The target was anhydro-N-acetylmuramic acid kinase from Clostridia, or possibly one domain of it: MYPQMEILETQNCILRPITLDDVDDLYEYYSKPDVVKFLPIKVHKTPSDTTRFIKSFFINNYERGRIGHYAVLLKNQNKVIGNVGFNNISQNATNGEIGICLNPDFWGNNLAYELTEVLLQYGFNKLNLNYIYAITYNDNIYSKRYLEKLNFTHNNDFVKRFKNLNNKTVKCNKFVLYRNDYTK

The starting binder was a nanobody, numbered here sequentially along its chain: EVQLVESGGGLVQAGDSLRLSCTASGRALYNDVVAWFRQAPGKEREFVSVILQKKRVTDYADSVRGRFSISADSAKNTVYLQMNSLKPEDTAVYYCAVGELTLSFRFDKPEEYDHWGQGTQVTVSS

The predicted pose of the binder on its target:
């Protein structure tokens, strides 16, 4: 049990820590090229790839006492349909980066808004962050429109090189929401 | 008829541990929201911990996080609350409650739960 990982709840979802029992549900979407198209992640070819990913990027953060990502469960189904949470929280606890990845079978504007809203509420109201940000690929028009609709503002552009993708370079956009601009 | 029976309460000293049990009859706890609440004299009933076995969800009130642990044995239809590092402010009657998960279910609200045990007294002396 990871006491820093407080359960989060939305109207339709429960957000809990990711476990190794979630491998098959996560593999279902991480094995799809469309899911990783705008993420610095290679598509998963076997469930073993997903097991290593869960251990390295989710469980390792929990074991270090960090607040990381959550498995997203619909209340009316016994299925993990995505993962959302903080990719990073600064050491002085003043800001954090959020991320979202949903199984394409469950893509919809309302679900992503619902999930991001609970992260904003938690980050600003419980964690007392001064600002929350997200980083998107420049080509991800949906994410950019989505973040702007949530009152994030475009902060800056940059190019990032991803060693895990054979040094592929990608244009990225940083979007920021400050506490003073958060109305909920 | 659904019945919830709590056990394991008692009188202990600060710093001690206790383990509470909640055993159900007439209803399988595996598929339900099962929670522990507590009520100190003169106070309202307050949320302590929740478990959803099938979904692998557990959570705790901030006042007990890190000290208490909730678990279950589905074969015995029993939910447990392990209470470590007990403090005098943990003194209360502890209740087990069960409810059916619906949309907008709020784990910390007593009105969401449809069956309650009789409670077991926990007293922590300094």
């Amino acid at each position: 049990m990871y006491p820093q990982m407080e359960i989060l709840e939305t109207q339709n979802c429960i957000l809990r820590p990711i476990t190794l029992d979630d491998v098959d549900d996560l593999y279902e979407y991480y094995s799809k090229p469309d899911v990783v198209k705008f993420l610095p992640i290679k598509v998963h070819k076997t469930p073993s790839d997903t097991t290593r990913f869960i251990k390295s990027f989710f469980i390792n953060n929990y074991e270090r006492g960090r607040i990381g990502h959550y498995a997203v469960l619909l209340k009316n189904q016994n299925k993990v349909i995505g993962n959302v949470g903080f990719n990073n929280i600064s050491q002085n606890a003043t800001n954090g980066e959020i991320g979202i990845c949903l199984n394409p079978d469950f893509w919809g504007n309302n679900l992503a808004y619902e999930l991001t809203e609970v992260l904003l509420q938690y980050g600003f109201n419980k964690l007392n962050l001064n600002y929350i940000y997200a980083i998107t690929y420049n080509d991800n028009i949906y994410s950019k429109r989505y973040l702007e609709k949530l009152n994030f503002t475009h902060n800056n552009d940059f190019v990032k090189r991803f060693k895990n993708l054979n040094n592929k370079t990608v244009k990225c956009n940083k979007f920021v929401l400050y506490r003073n601009d958060y109305t909920k | 008829e659904v019945q919830l029976v709590e056990s394991g309460g008692g009188l202990v000293q600060a710093g001690d541990s206790l383990r509470l049990s909640c055993t159900a009859s007439g209803r399988a706890l595996y598929n339900d929201v099962v929670a522990w609440f507590r009520q100190a004299p003169g106070k309202e009933r307050e949320f302590v911990s929740v478990i959803l076995q099938k979904k692998r969800v557990t959570d705790y009130a901030d006042s007990v996080r890190g000290r208490f642990s909730i678990s279950a044995d589905s074969a015995k239809n029993t939910v447990y609350l392990q209470m470590n590092s007990l403090k005098p402010e943990d003194t209360a009657v502890y209740y087990c409650a069960v409810g059916e998960l619906t949309l907008s279910f709020r784990f910390d609200k007593p009105e969401e739960y449809d069956h309650w045990g009789q409670g077991t007294q926990v007293t922590v002396s300094s």

The site took in the target's strand residues Ile14, Arg16, Leu73 and Leu74, the helical pair Asp21 and Asp22, and loops around Glu9 and Lys75. The binder's CDR2 lay across Arg16 and reached the two aspartates, CDR3 touched Glu9, Asn12, Ile14 and Lys75, and framework Arg65 paired with the target's Glu6. Every structure and outcome here came from computer prediction, and nothing was measured in an assay. Each design was made from, and compared with, the best one so far, which we'll call the template.

The predicted effect of p.Leu103Ile/p.Phe105Val was weaker binding. In CDR3, Leu103 had rested against the target's Asn12 and Lys75, while Phe105 had only grazed Glu9 and Lys75. Both replacements branch close to the backbone, which may have constrained the loop. The design had no reliable placement on the target, and neither mutation could be blamed individually.

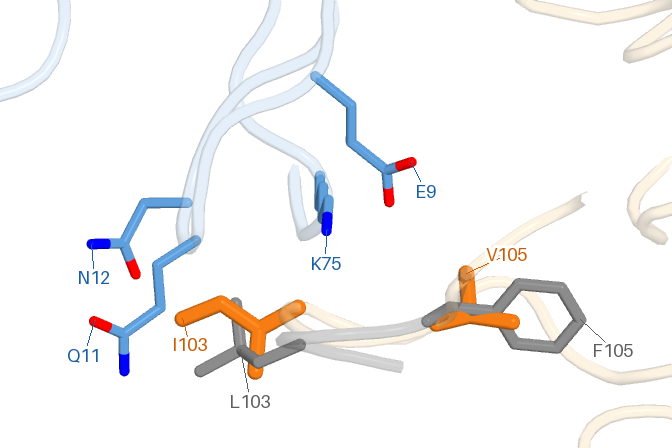
The p.Leu103Ile/p.Phe105Val design laid onto the template's pose near Glu9, Gln11, Asn12 and Lys75, with old side chains gray, new ones orange and target residues blue. Dashes in these pictures mark polar contacts in a single prediction; the description keeps to bonds found in a majority of the models.

One would have expected p.Leu101Asn/p.Phe107His to bind more weakly than the template. These CDR3 side chains had supplied nonpolar contact, Leu101 with the target's Lys75 and Phe107 with Glu9 and Ile14. Making both polar plausibly weakened that packing, though the binding mode became too uncertain to tell.

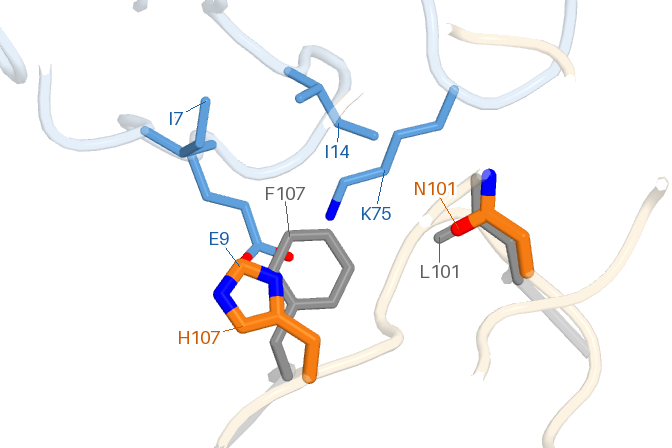
The p.Leu101Asn/p.Phe107His design superimposed on the template's pose, with the target's Ile7, Glu9, Ile14 and Lys75.

For p.Ser104Ile, the computed call was worse. Ser104, in CDR3, had just brushed the target's Gln11 and Lys75, and with isoleucine no dependable pose emerged. So slight a contact explained little, but perhaps the loop needed something small or polar there.

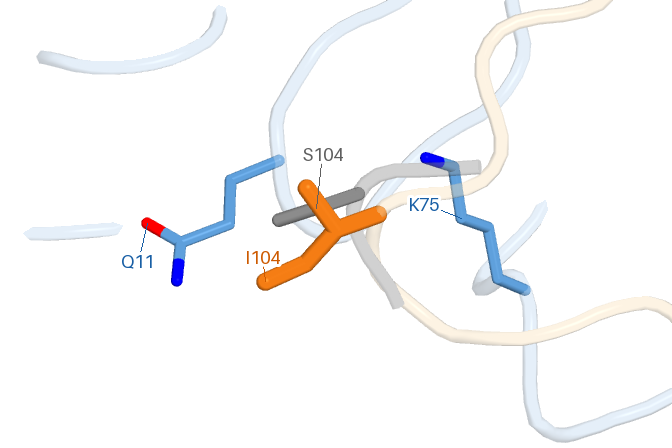
The p.Ser104Ile design laid over the template's pose beside the target's Gln11 and Lys75.

Swapping in p.Arg106Lys gave a stronger predicted binder. This CDR3 position kept its positive charge and made only glancing contact with the target's Glu9, before and after, so the contacts didn't account for the gain. This design became the template.

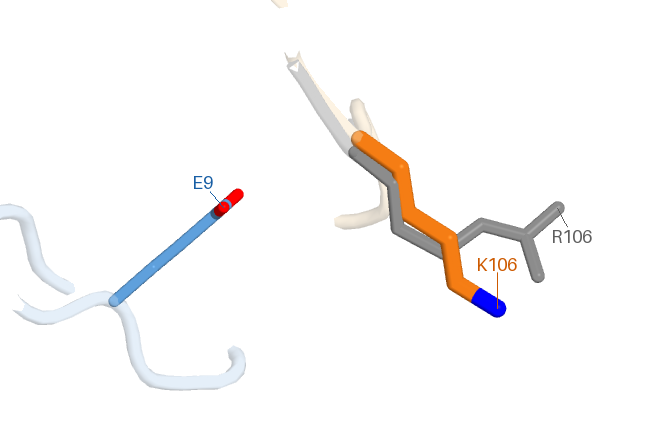
The p.Arg106Lys mutation next to the target's Glu9.

Against the target, p.Asp59Asn/p.Leu103Ile performed worse than the template in the prediction. Asp59, in CDR2, had leaned on the target's Ile7, and Leu103 had lain against Lys75 and hydrogen-bonded to it through the backbone. The design could not be placed with confidence. Isoleucine at 103 had now appeared in two unfavorable pairs, which was suggestive, but the lost charge at 59 could also have mattered.

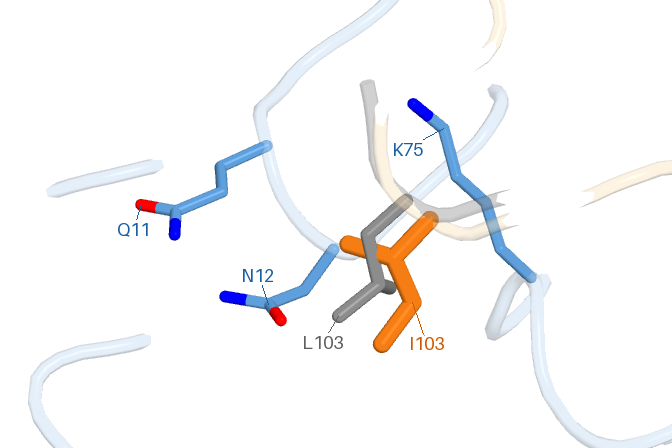
The p.Leu103Ile mutation with the target's Gln11, Asn12 and Lys75.

Following p.Thr58Leu/p.Glu112Asp, the binder was predicted to hold the target more tightly. Position 58, in CDR2, skimmed the target's Ile7 with either side chain, and position 112, in CDR3, made no lasting contact as either acid. The interface offered no explanation and no way to divide the credit. Both mutations were carried forward.

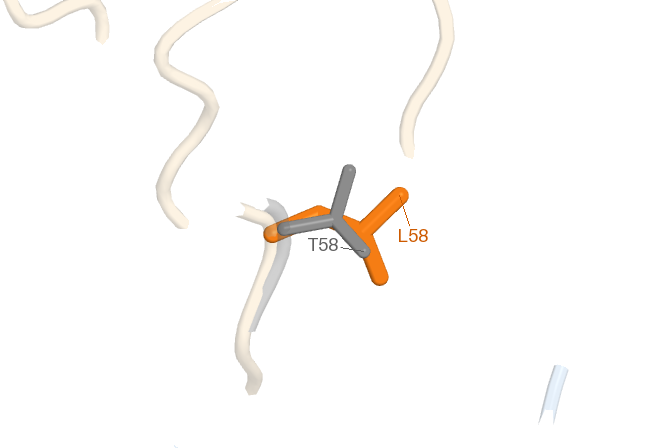
The p.Thr58Leu mutation, with no target residue near enough to be drawn.

The likely effect of p.Leu103Val was that predicted binding got neither stronger nor weaker. Leucine's packing and backbone hydrogen bond with the target's Lys75 gave way to light touches on Gln11, Asn12 and Lys75. Apparently a smaller nonpolar residue could serve, so branching near the backbone was not in itself a problem here. The template kept its leucine.

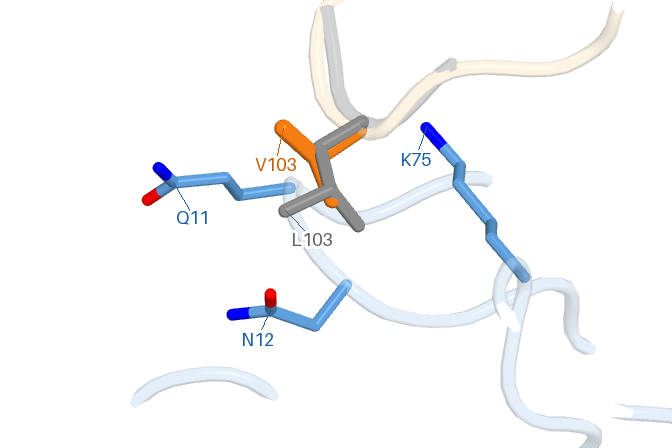
The p.Leu103Val mutation among the target's Gln11, Asn12 and Lys75.

One would have expected p.Arg56Tyr to bind less tightly than the template. Arg56, in CDR2, had formed salt bridges with the target's Asp21 and Asp22, despite sitting near the like-charged Arg16. Tyrosine lay against Arg16 and Asp21 and hydrogen-bonded to Asp21, but being neutral it could make neither salt bridge. The binder's Lys55 also lost its hold on Leu74 and Lys75. The charge pairing seemed to be worth more than relief from the repulsion.

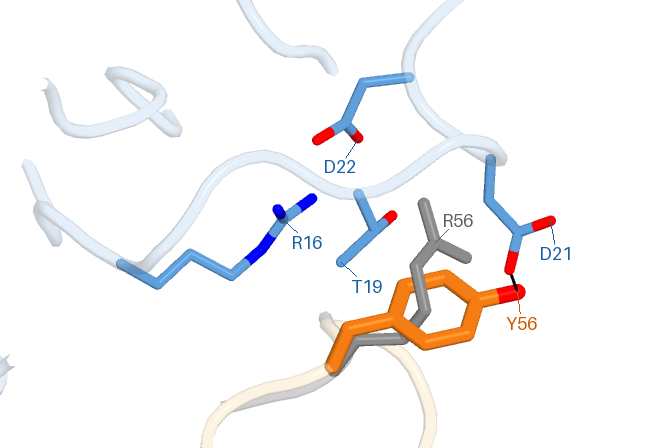
The p.Arg56Tyr mutation with the target's Arg16, Thr19, Asp21 and Asp22.

For p.Leu101Arg, the computed call was far worse. Leu101 had been nestled against the target's Ile14 and Lys75, and with arginine there was no trustworthy pose. A positive charge would plausibly suit neither a hydrophobic isoleucine nor a neighboring lysine, a reading consistent with the earlier pair that put asparagine here.

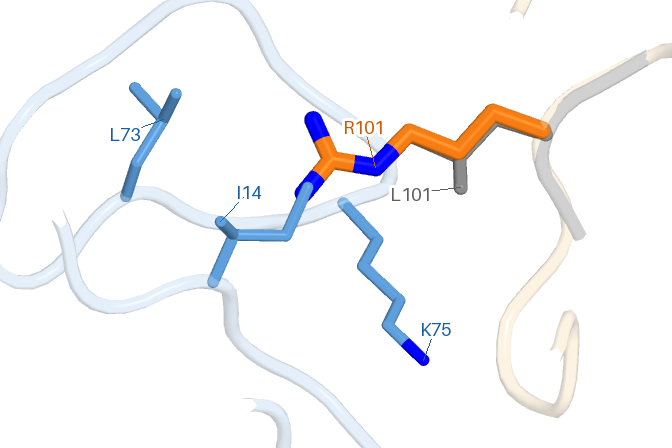
The p.Leu101Arg design overlaid on the template's pose, with the target's Ile14, Leu73 and Lys75.

Swapping in p.Val57Glu left a much weaker predicted binder. Val57, in CDR2, had sat against the target's Ile7, Ile14 and Arg16, and the new design found no convincing position. Glutamate might have seemed a partner for Arg16, but the cost of stripping water from a charge beside two isoleucines probably outweighed that attraction.

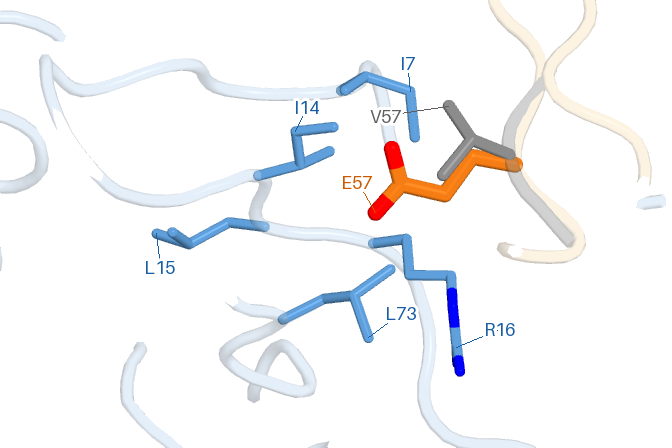
The p.Val57Glu design laid onto the template's pose near the target's Ile7, Ile14 and Arg16.

Against the target, p.Phe107Leu was computed to perform better than the template. Like phenylalanine, leucine pressed on the target's Glu9 and Ile14 and kept a backbone hydrogen bond to Glu9. The differences lay elsewhere. The binder's Leu103 gained contact with Asn12 and Asn76, and Lys106 settled against Glu9. Meanwhile, Lys55 came away from Leu73 and Lys75, and Asp59 no longer sat near the like-charged Glu6. A smaller hydrophobic residue may have let CDR3 seat more closely. This became the template.

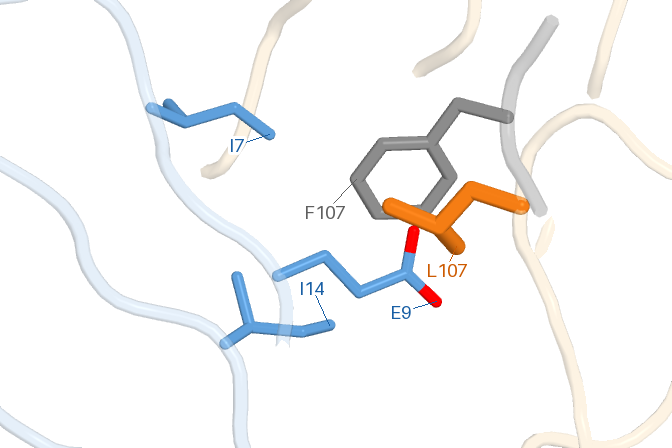
The p.Phe107Leu mutation facing the target's Ile7, Glu9 and Ile14.

Following p.Phe105Asp/p.Leu107Val, the binder was predicted to bind far less tightly. Phe105 had made a backbone hydrogen bond to the target's Lys75, and Leu107 had covered Glu9 and Ile14. No credible pose remained. Aspartate might have been repelled by Glu9, or valine might have been too short to cover Ile14, but the pair couldn't separate these ideas.

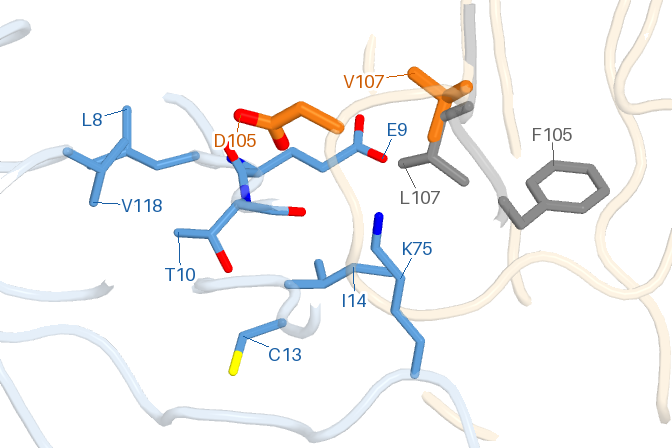
The p.Phe105Asp/p.Leu107Val design superimposed on the template's pose, with target residues including Glu9, Ile14 and Lys75.

The predicted effect of p.Lys55Leu was stronger binding. Lys55, in CDR2, had hydrogen-bonded to the backbone of the target's Leu74 and Gln77. Leucine gave up those bonds, packed against Leu73 and Asn78, and preserved the backbone hydrogen bond to Arg16. Exposed hydrogen bonds compete with water, so nonpolar contact may have been the better bargain, especially as it removed a positive charge near the target's Lys75 and Lys79. This mutation joined the template.

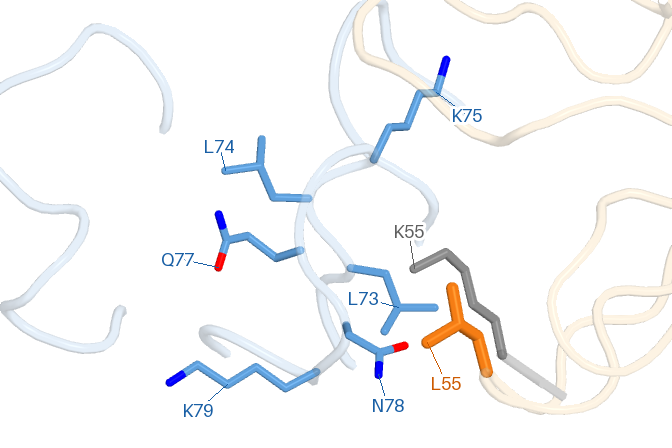
The p.Lys55Leu mutation beside the target's Leu73, Leu74, Lys75, Gln77, Asn78 and Lys79.

One would have expected p.Arg56Tyr, now on this newer template, to bind more weakly. Tyrosine again touched the target's Arg16 and hydrogen-bonded to Asp21, while both salt bridges disappeared, along with a backbone hydrogen bond to Arg16. The same result in two backgrounds strengthened the case for a positive charge facing those aspartates.

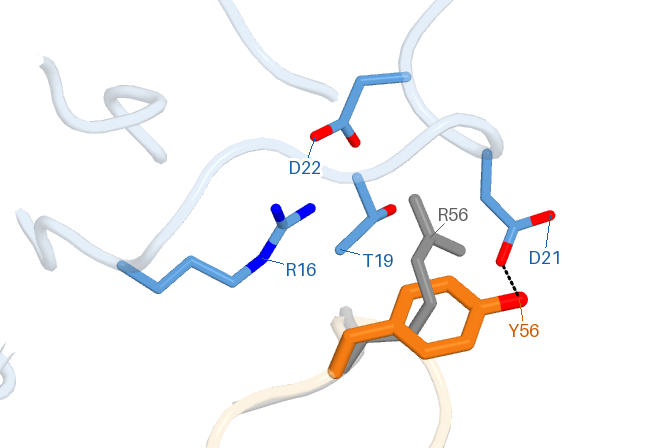
The p.Arg56Tyr mutation on the newer template, with the target's Arg16, Thr19, Asp21 and Asp22.

For p.Leu103Ser, the computed call was worse. By now Leu103 fitted against the target's Asn12, Leu74 and Asn76, whereas serine only skimmed Gln11, Asn12, Lys75 and Asn76. Next door, the binder's Ser104 lost its hydrogen bonds to Gln11, and added contact between Arg56 and the target's Arg16 evidently didn't compensate. Since valine had been tolerated earlier, losing nonpolar character may have mattered more than losing size.

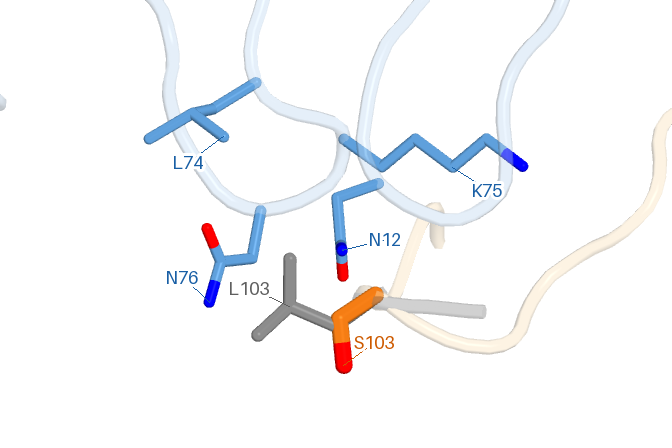
The p.Leu103Ser mutation with the target's Asn12, Leu74, Lys75 and Asn76.

Swapping in p.Ser104Tyr produced a far weaker predicted binder. Ser104 had held the target's Gln11 both backbone to backbone and through its side chain. Tyrosine kept the backbone bond but traded the other for packing on Gln11. Together with the isoleucine result, that suggested this spot suited a small hydrogen-bonding residue and tolerated bulk poorly.

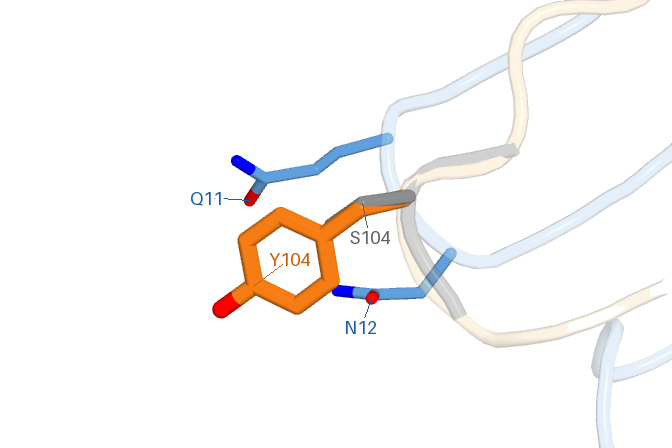
The p.Ser104Tyr mutation next to the target's Gln11 and Asn12.

Against the target, p.Phe105Tyr performed far worse than the template in the prediction. Phe105's steady contact had been its backbone hydrogen bond to the target's Lys75, yet adding one hydroxyl left the binding mode unresolved. The contacts didn't explain this. Perhaps the ring sat where a polar tip could not be accommodated, or helped shape CDR3.

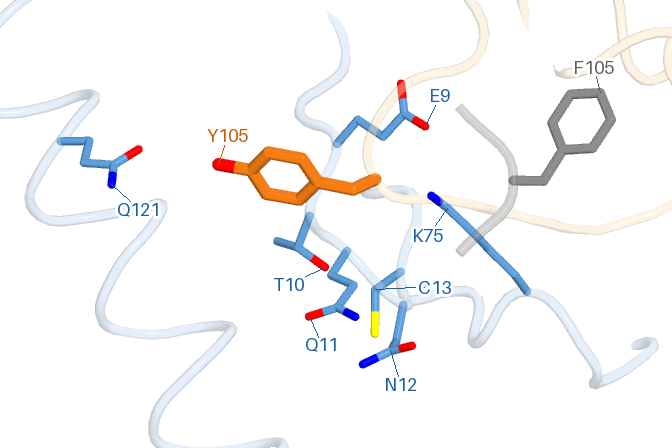
The p.Phe105Tyr design laid over the template's pose, with the target's Glu9 through Cys13, Lys75 and Gln121.

Following p.Leu103Glu, the binder was predicted to hold the target much less tightly. Leucine's packing on the target's Asn12, Leu74 and Asn76 dwindled to faint contact with Gln11, Asn12, Lys75 and Asn76. Glutamate formed no salt bridge with Lys75, and although framework Asp62 gained one with the target's Lys126, that didn't rescue the design. As with serine, the position appeared to prefer a nonpolar residue.

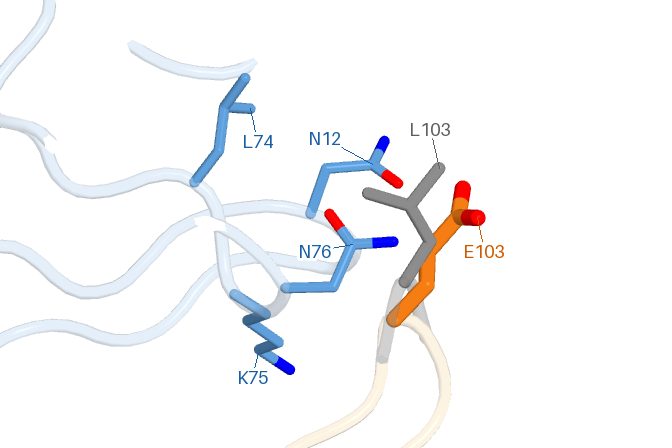
The p.Leu103Glu mutation among the target's Asn12, Leu74, Lys75 and Asn76.

The best design overall was therefore p.Lys55Leu/p.Thr58Leu/p.Arg106Lys/p.Phe107Leu/p.Glu112Asp, which had a confidently modelled interface and was predicted to bind far better than the starting nanobody: EVQLVESGGGLVQAGDSLRLSCTASGRALYNDVVAWFRQAPGKEREFVSVILQKLRVLDYADSVRGRFSISADSAKNTVYLQMNSLKPEDTAVYYCAVGELTLSFKLDKPEDYDHWGQGTQVTVSS

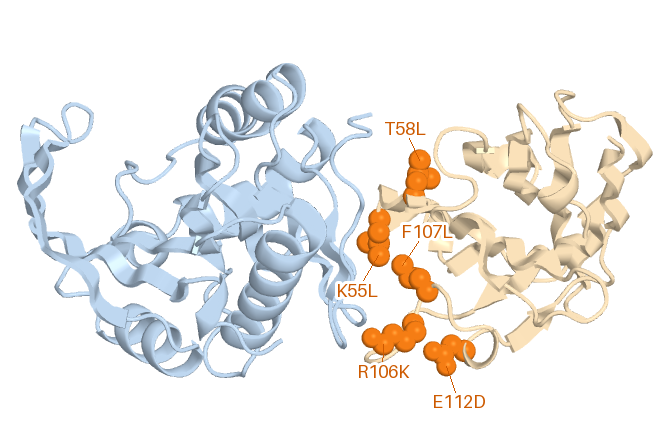
The whole final complex, with the target pale blue, the binder pale orange and the side chains that differ from the start as orange spheres.

So what did this target want? The predictions favored nonpolar side chains around its Ile14, Leu73 and Leu74: Val57 and Leu55 from CDR2, and Leu101, Leu103 and Leu107 from CDR3. Leucine beat lysine at 55 and phenylalanine at 107, and valine was a workable alternative at 103 on an earlier template. Around that packing, they favored Arg56 for the target's Asp21 and Asp22, a small hydrogen-bonding Ser104 for Gln11, and phenylalanine at 105. Backbone hydrogen bonds to the target's Glu9, Gln11, Arg16 and Lys75 completed the modelled interface, along with the salt bridge from framework Arg65 to Glu6. Lys106 and the Leu58/Asp112 pair were also preferred, for reasons that stayed unclear.

The predictions argued against glutamate at 57 or 103 and arginine at 101, against serine at 103, against bulk at 104, and against tyrosine at 56 or 105. Above all, they disfavored putting a charge where a nonpolar side chain had been packing, even with an opposite charge on the target close by.